# A nanobody against a phage XkdN-like protein

The starting design is a 123-residue nanobody that sets all three CDR loops against a largely helical face of a phage XkdN-like protein from Bacillota. Every structure and every change in binding described here is computed rather than measured.

Target sequence: METPTITLKGKTYTAPPPKVKLWREVTKFKDKFGDKEQGDEEALSEMERLIAAAFNHPEITAEAIEEELDLDEFVPLFYQIASWVAEAVSRKMTELPK

Starting nanobody: QVQLVETGGGLVQPGGSLRLSCTASGFEVDDFFMNWVRQAPGKGLEWLSRISFLYSLIKYADSVKGRFTISRDNAKNTLYLQMNSLQPDDTAVYFCARSPYPSPNELDAIDSWGQGTQVTVSS

A model of the two together, with the target as the first chain:
Amino acid sequence: METPTITLKGKTYTAPPPKVKLWREVTKFKDKFGDKEQGDEEALSEMERLIAAAFNHPEITAEAIEEELDLDEFVPLFYQIASWVAEAVSRKMTELPK
Amino acid sequence: QVQLVETGGGLVQPGGSLRLSCTASGFEVDDFFMNWVRQAPGKGLEWLSRISFLYSLIKYADSVKGRFTISRDNAKNTLYLQMNSLQPDDTAVYFCARSPYPSPNELDAIDSWGQGTQVTVSS
């Protein structure tokens, strides 16, 4: 699965390998919001925060994402990050001795 | 290894119903968008339906809306397509496919495909 990238103000950044904390945060998001019929303001704020956390870069903040990232790019990027983190963990688990 | 395996295809009479299954391995179906796509003889790929892994949002192509129902069983890691009121024009190979994100062209986001199962609607 392809590593997520974000372009803000003409600069392109690539997400570093996901840490355990990011996986836990995405999982909590899915548990809290994943079965709802629609998103809301709280879900939007969490999506921005999780994207920022995924890139782990001082210039990539929830505020910068809200101000600079097109809506048409925002939703697909969030879904990509969520799937990417989930697959990374699944791959590691199937590779470990049981 | 990501794998998608479709079953449940076959021969059915016009007006009949059929339920397709797609069993996934190597990933969880609730971590991706899951899709059904078909290819009629001599035709291109036609995207039919998608179910999201967040908000359980479902989308259908106009050609099957009201007749086909997508669903999933996360405990069995399986995607379903219930097809009702089948007509000869529904004859095709039906594919299960996954995508990590939505795209304006639904086929562009697909990163894994099953082998397909044949559905034939004929008298």

Numbering runs sequentially along each chain, without an antibody scheme. The target's Tyr79 lies at the centre of the interface, surrounded by the binder's Phe33 from CDR1, Phe53 and Leu54 from CDR2, and Pro102 from CDR3. Nearby, the binder's Phe32, Pro100 and Tyr101 cover more of the surface, while its Asp31 and Arg98 form salt bridges with target Lys30 and Glu87, respectively. Binder Tyr55 reaches toward the target loop that runs from Gly34 to Gln38.

## CDR2 and the neighbouring target loop

Against the target, Tyr55Arg makes for a worse predicted binder. In the starting design, which serves as the reference, this tyrosine rests against target Phe33, Lys36, Gln38 and Gly39, and shares a backbone hydrogen bond with Gly34. The arginine candidate cannot be placed reliably, but losing the ring and bringing a positive charge near Lys36 are both plausible costs.

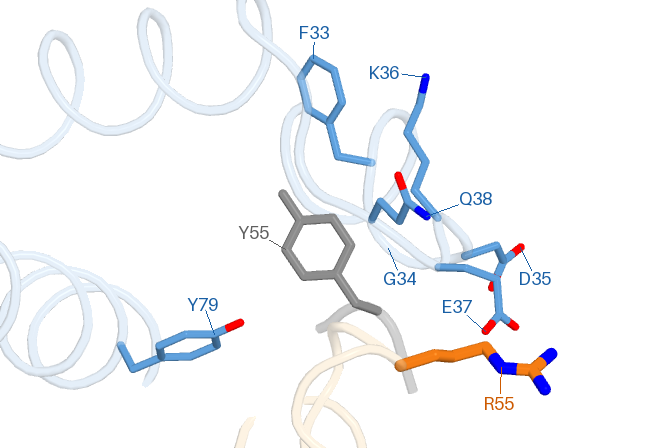
Tyr55Arg, with the old side chain in gray, the new one in orange, and target residues including Phe33, Lys36 and Gln38 in blue. Each close-up shows one of several predicted models, with close polar atoms joined by dashes; the discussion ignores those that don't recur across predictions.

Benchmarked against the reference, the Leu54Ile candidate ranks higher for predicted binding. Both side chains touch target Phe29, Lys30, Phe78 and Tyr79, so the contacts alone do not explain the gain. Isoleucine branches closer to the backbone and may fit this largely aromatic patch more snugly. The mutation is carried into the new reference.

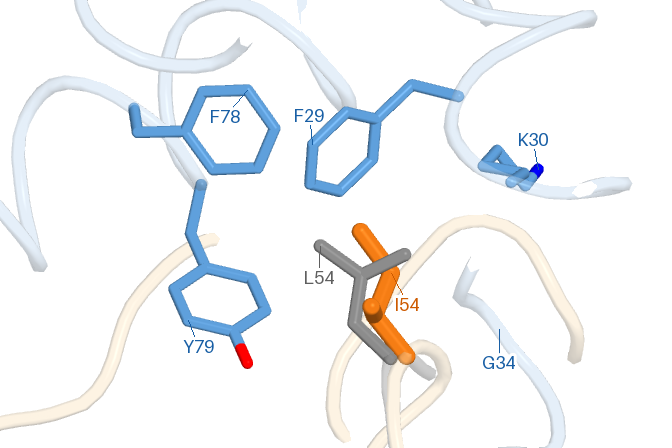
Leu54Ile among target Phe29, Lys30, Phe78 and Tyr79.

With Ile54 in place, the Tyr55Arg candidate is predicted to bind far more weakly. The tyrosine has the same partners as before, and again arginine yields no trustworthy model of the complex. Both backgrounds suggest that this site suits an aromatic ring better than a flexible cation.

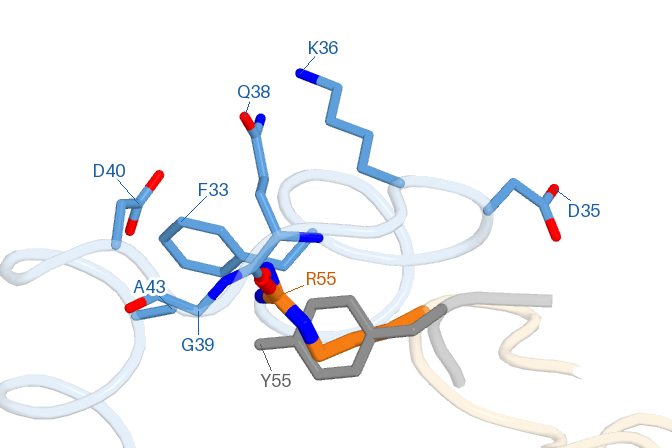
Tyr55Arg beside target Phe33, Lys36, Gln38 and Gly39.

## Around the target's Tyr79

Following Phe33Leu in the binder's CDR1, computed affinity increases. Leucine keeps the phenylalanine's contact with target Tyr79, but the surroundings shift. Binder Ser52 now meets Tyr79, binder Phe53 reaches target Lys30, and binder Gly26 gains a backbone hydrogen bond to target Ser90. Meanwhile, Lys30 loses its contact with binder Ile54 and its backbone hydrogen bond with binder Asp30. The smaller side chain may let the loops settle more comfortably around Tyr79. This candidate becomes the reference.

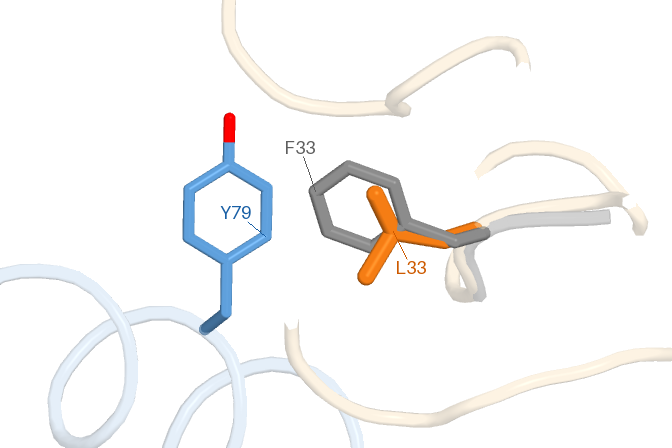
The binder's Phe33Leu next to target Tyr79.

Tyr101Leu, in CDR3, makes for a far worse binder in the prediction. Leucine still touches target Pro76 and Gln80, as tyrosine does, and the only contact lost is the distant bond between binder Gly26 and target Ser90. That hardly explains so large a drop, though a broad, flat ring may cover this helix better than a branched chain.

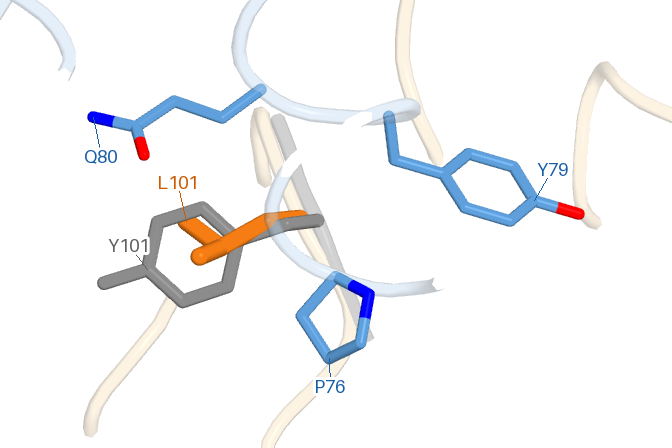
Tyr101Leu against target Pro76, Tyr79 and Gln80.

## The aromatic residues of CDR2

Set against the reference, the Tyr55Pro candidate ranks lower for modelled binding. Proline retains the contact with target Lys36 but gives up Gln38, Gly39 and the backbone hydrogen bond with Gly34. Target Lys30 also trades binder Phe53 for its earlier partners, Asp30 and Ile54. Proline is short and constrains the backbone, which probably leaves the target loop poorly covered.

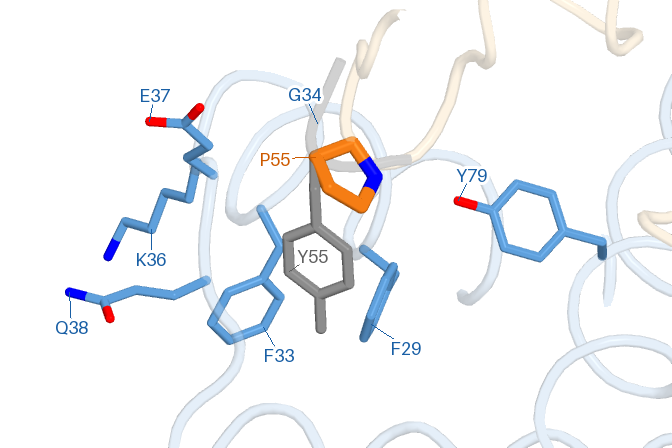
Tyr55Pro near target Phe33, Gly34, Lys36 and Gln38.

All told, the Phe53Thr candidate is expected to bind much more weakly. In the reference, the phenylalanine spans target Lys30, Tyr79 and Ala82. The mutant's placement is uncertain, but a small, polar threonine seems unlikely to replace that much nonpolar surface.

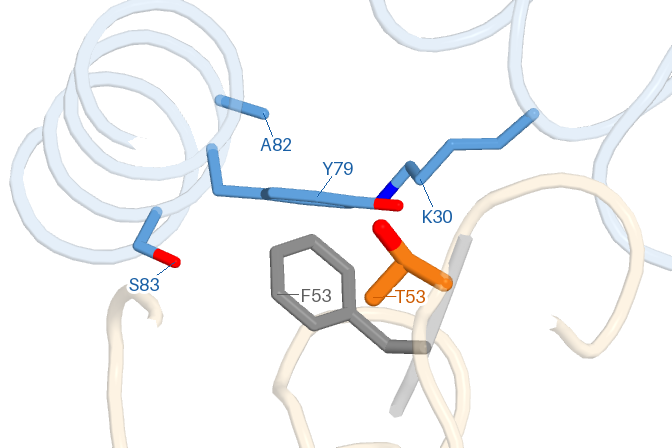
Phe53Thr with target Lys30, Tyr79, Ala82 and Ser83.

## CDR3 at the target's Pro76

Predicted affinity falls sharply following Pro102Gly. The binder's proline lies against target Pro76 and Tyr79, and no dependable arrangement emerges with glycine. Removing the ring takes away both a packing surface and a restraint on CDR3, and either could matter.

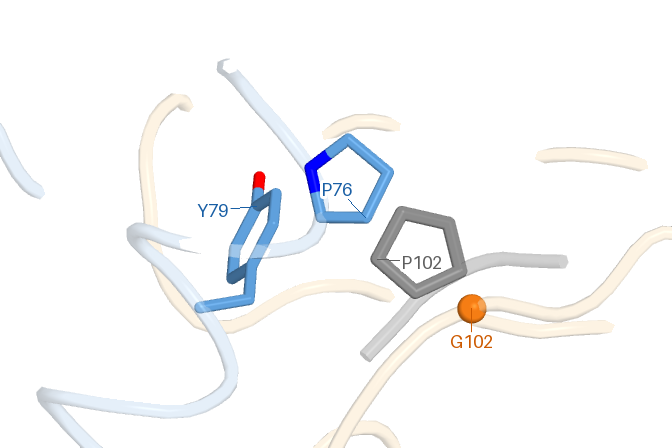
Pro102Gly opposite target Pro76 and Tyr79.

Asp30Asn/Pro102Trp makes for a much poorer predicted binder. Binder Asp30 only grazes target Lys30 in the reference, whereas Pro102 sits against target Pro76 and Tyr79, where tryptophan may be too bulky. With two mutations together and no reliable structure, the loss cannot be assigned to either.

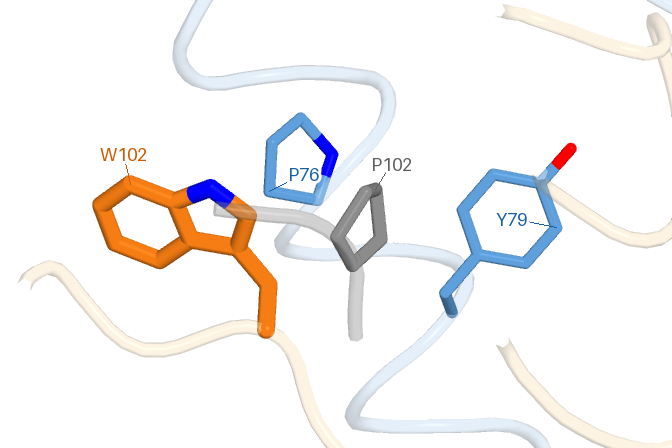
The Pro102Trp mutation beside target Pro76 and Tyr79.

Compared with the reference, the Tyr101Pro candidate ranks far lower for computed binding. The tyrosine that covers target Pro76 and Gln80 is gone, and the position of its replacement is unclear. A run of three prolines could distort CDR3, although loss of the aromatic side chain would account for the leucine result as well.

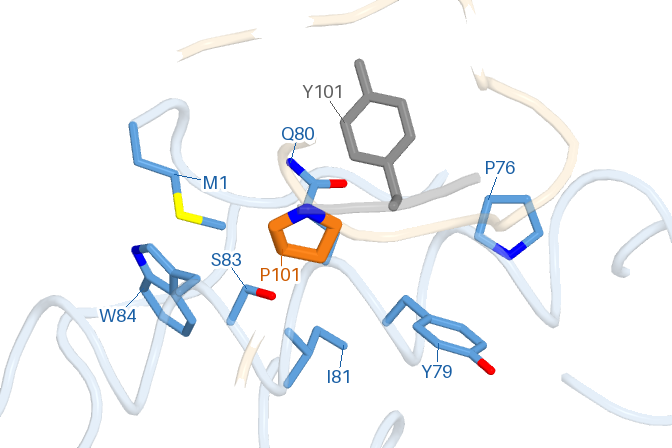
Tyr101Pro laid onto the earlier design's pose, with target Pro76, Tyr79, Gln80 and Ser83.

## Packing against the target helices

The Phe53Val/Ser56Phe candidate is predicted to bind far more weakly. It shrinks the side chain lying on target Lys30, Tyr79 and Ala82, and enlarges one that just brushes target Gly34. The new contacts cannot be read with confidence. Losing the Phe53 ring would fit the threonine result, but Phe56 may contribute too.

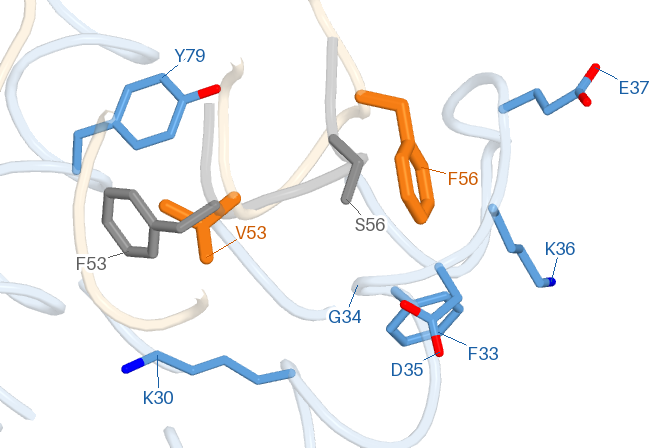
Phe53Val/Ser56Phe with target Lys30, Gly34, Asp35 and Tyr79.

Following Ile54Trp, modelled affinity drops steeply. The reference isoleucine nestles against target Phe78 and Tyr79 and makes a backbone hydrogen bond to the latter. Tryptophan gives no convincing complex, and my reading is that a space accommodating leucine or isoleucine is too tight for an indole.

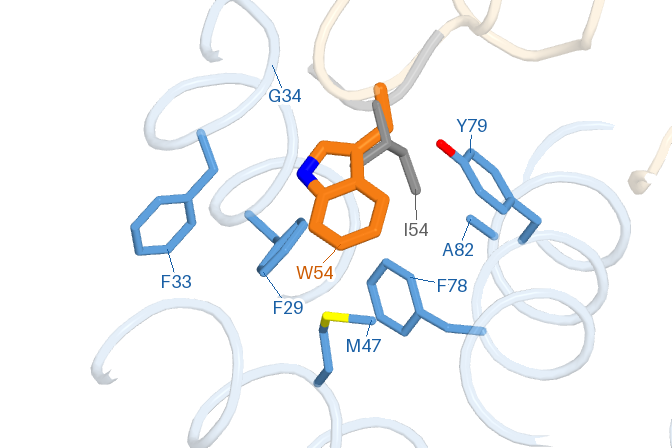
Ile54Trp among target Phe29, Phe33, Met47, Phe78 and Tyr79.

Pro100Ile, in CDR3, makes for a worse binder by prediction. Isoleucine preserves the contact with target Met1 but loses the backbone hydrogen bond to Ser83. Elsewhere, binder Gly26, Ser52 and Tyr101 part from target Ser90, Tyr79 and Gln80, respectively. Such scattered losses suggest that the proline helps set how the whole nanobody sits.

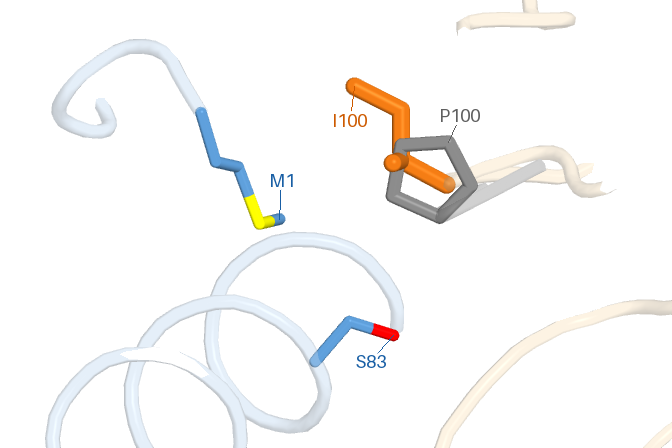
Pro100Ile beside target Met1 and Ser83.

## CDR2 between the target's Gly34 and Tyr79

Benchmarked against the reference, the Ser52Ala/Ser56His candidate ranks far higher for predicted binding. Ala52 keeps the contact with target Tyr79 while shedding a hydroxyl. Where Ser56 scarcely reaches target Gly34, His56 lies against it, shares a backbone hydrogen bond with it, and also hydrogen-bonds to target Asp35.

Binder Asp30 gains a salt bridge and a backbone hydrogen bond with target Lys30, and binder Ile54 reaches target Ala82. In exchange, binder Phe53 leaves Lys30, and the backbone bonds from binder Ile54 to target Tyr79 and from binder Tyr55 to target Gly34 disappear. A firmer hold on the target loop and a less polar neighbour for Tyr79 could both help, but neither mutation is tested alone. Both pass into the new reference.

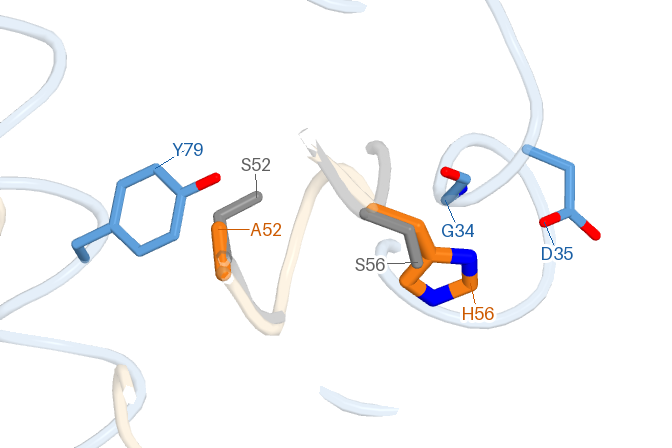
Ser52Ala/Ser56His with target Gly34, Asp35 and Tyr79.

On this background, the Phe53Ile candidate is expected to bind much more weakly. Phe53 rests on target Tyr79 and Ala82, and the isoleucine version finds no well-defined binding position. Since isoleucine is also hydrophobic, the ring's shape and reach probably matter, consistent with the threonine and valine candidates.

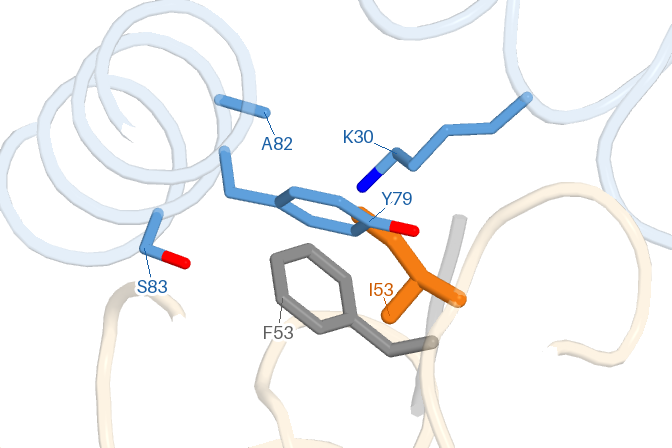
Phe53Ile near target Lys30, Tyr79, Ala82 and Ser83.

## CDR1 and the central patch

Computed affinity decreases greatly following Asp30Val. In the reference, this binder aspartate holds target Lys30 through a salt bridge and a backbone hydrogen bond. Valine cannot supply the charge, which is a likely reason, although the mutant complex is too uncertain to confirm it.

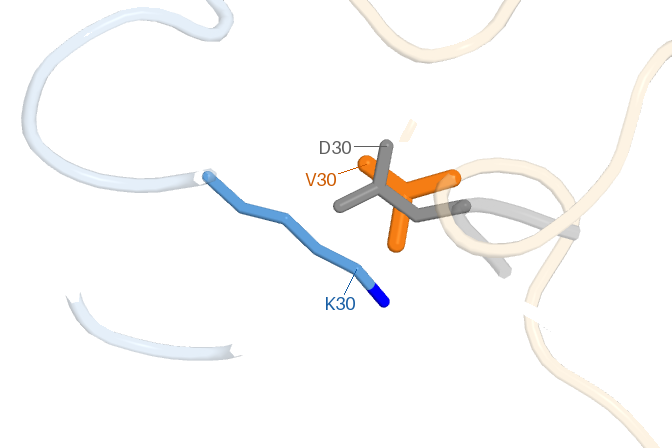
The binder's Asp30Val facing target Lys30.

Ile54Ser/Tyr101Phe makes for a far worse predicted binder. Serine replaces a side chain surrounded by target Phe29, Phe78, Tyr79 and Ala82, while phenylalanine removes the hydroxyl from the ring over target Pro76 and Gln80. Lost hydrophobic packing is plausible, but there is no reliable structure, and the pair leaves the hydroxyl's importance unresolved.

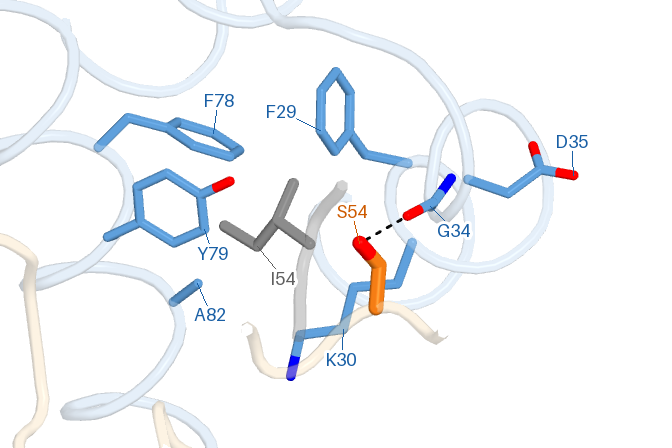
The Ile54Ser mutation among target Phe29, Phe78, Tyr79 and Ala82.

Relative to the reference, the Asp30His/Phe32Tyr candidate ranks far lower for modelled binding. Histidine removes a negative charge paired with target Lys30, and tyrosine adds a hydroxyl to the ring lying against target Met1, Ser83 and Glu87. The complex is poorly defined. Losing the salt bridge would agree with Asp30Val, but crowding at binder position 32 is also possible.

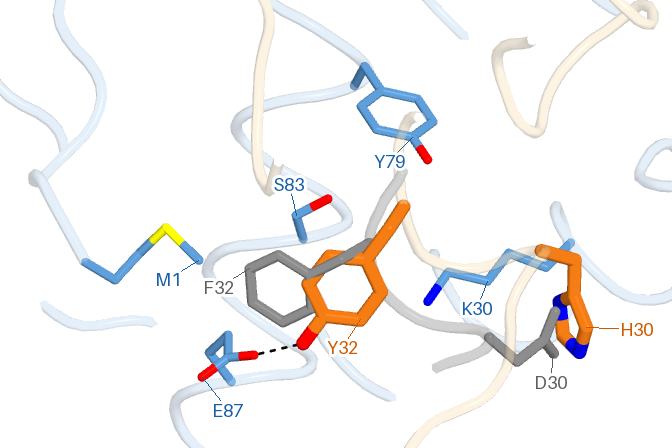
Asp30His/Phe32Tyr with target Met1, Lys30, Ser83 and Glu87.

## The interface as a whole

The best design carries Phe33Leu/Ser52Ala/Leu54Ile/Ser56His. It is predicted to bind far better than the start, and its interface is modelled with confidence.

Its sequence: QVQLVETGGGLVQPGGSLRLSCTASGFEVDDFLMNWVRQAPGKGLEWLSRIAFIYHLIKYADSVKGRFTISRDNAKNTLYLQMNSLQPDDTAVYFCARSPYPSPNELDAIDSWGQGTQVTVSS

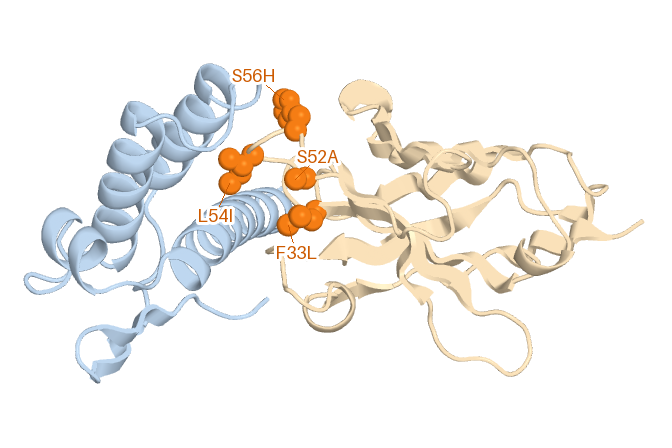
The whole final complex, with the target in pale blue, the binder in pale orange, and side chains that differ from the start as orange spheres.

The predictions favor a binder that encloses target Tyr79 in closely fitted nonpolar side chains. On the nanobody, that means leucine at 33, phenylalanine at 53, isoleucine at 54 and proline at 102, supported in CDR3 by Pro100 and Tyr101.

Toward the target loop, they favor tyrosine at 55, which in the final model lies against target Phe29, Phe33, Gln38 and Met47. They also favor a hydrogen-bonding histidine at 56, taken together with alanine at 52. Binder Asp30 supplies a preferred negative charge opposite target Lys30. The salt bridges from binder Asp31 and Arg98 persist, though neither is tested, and Phe32 is changed only as part of a pair.

The changes to avoid, by these predictions, are removing the aromatic rings at binder positions 53, 55 and 101, putting a very bulky residue at 54, replacing the prolines at 100 and 102, and giving up the charge at 30.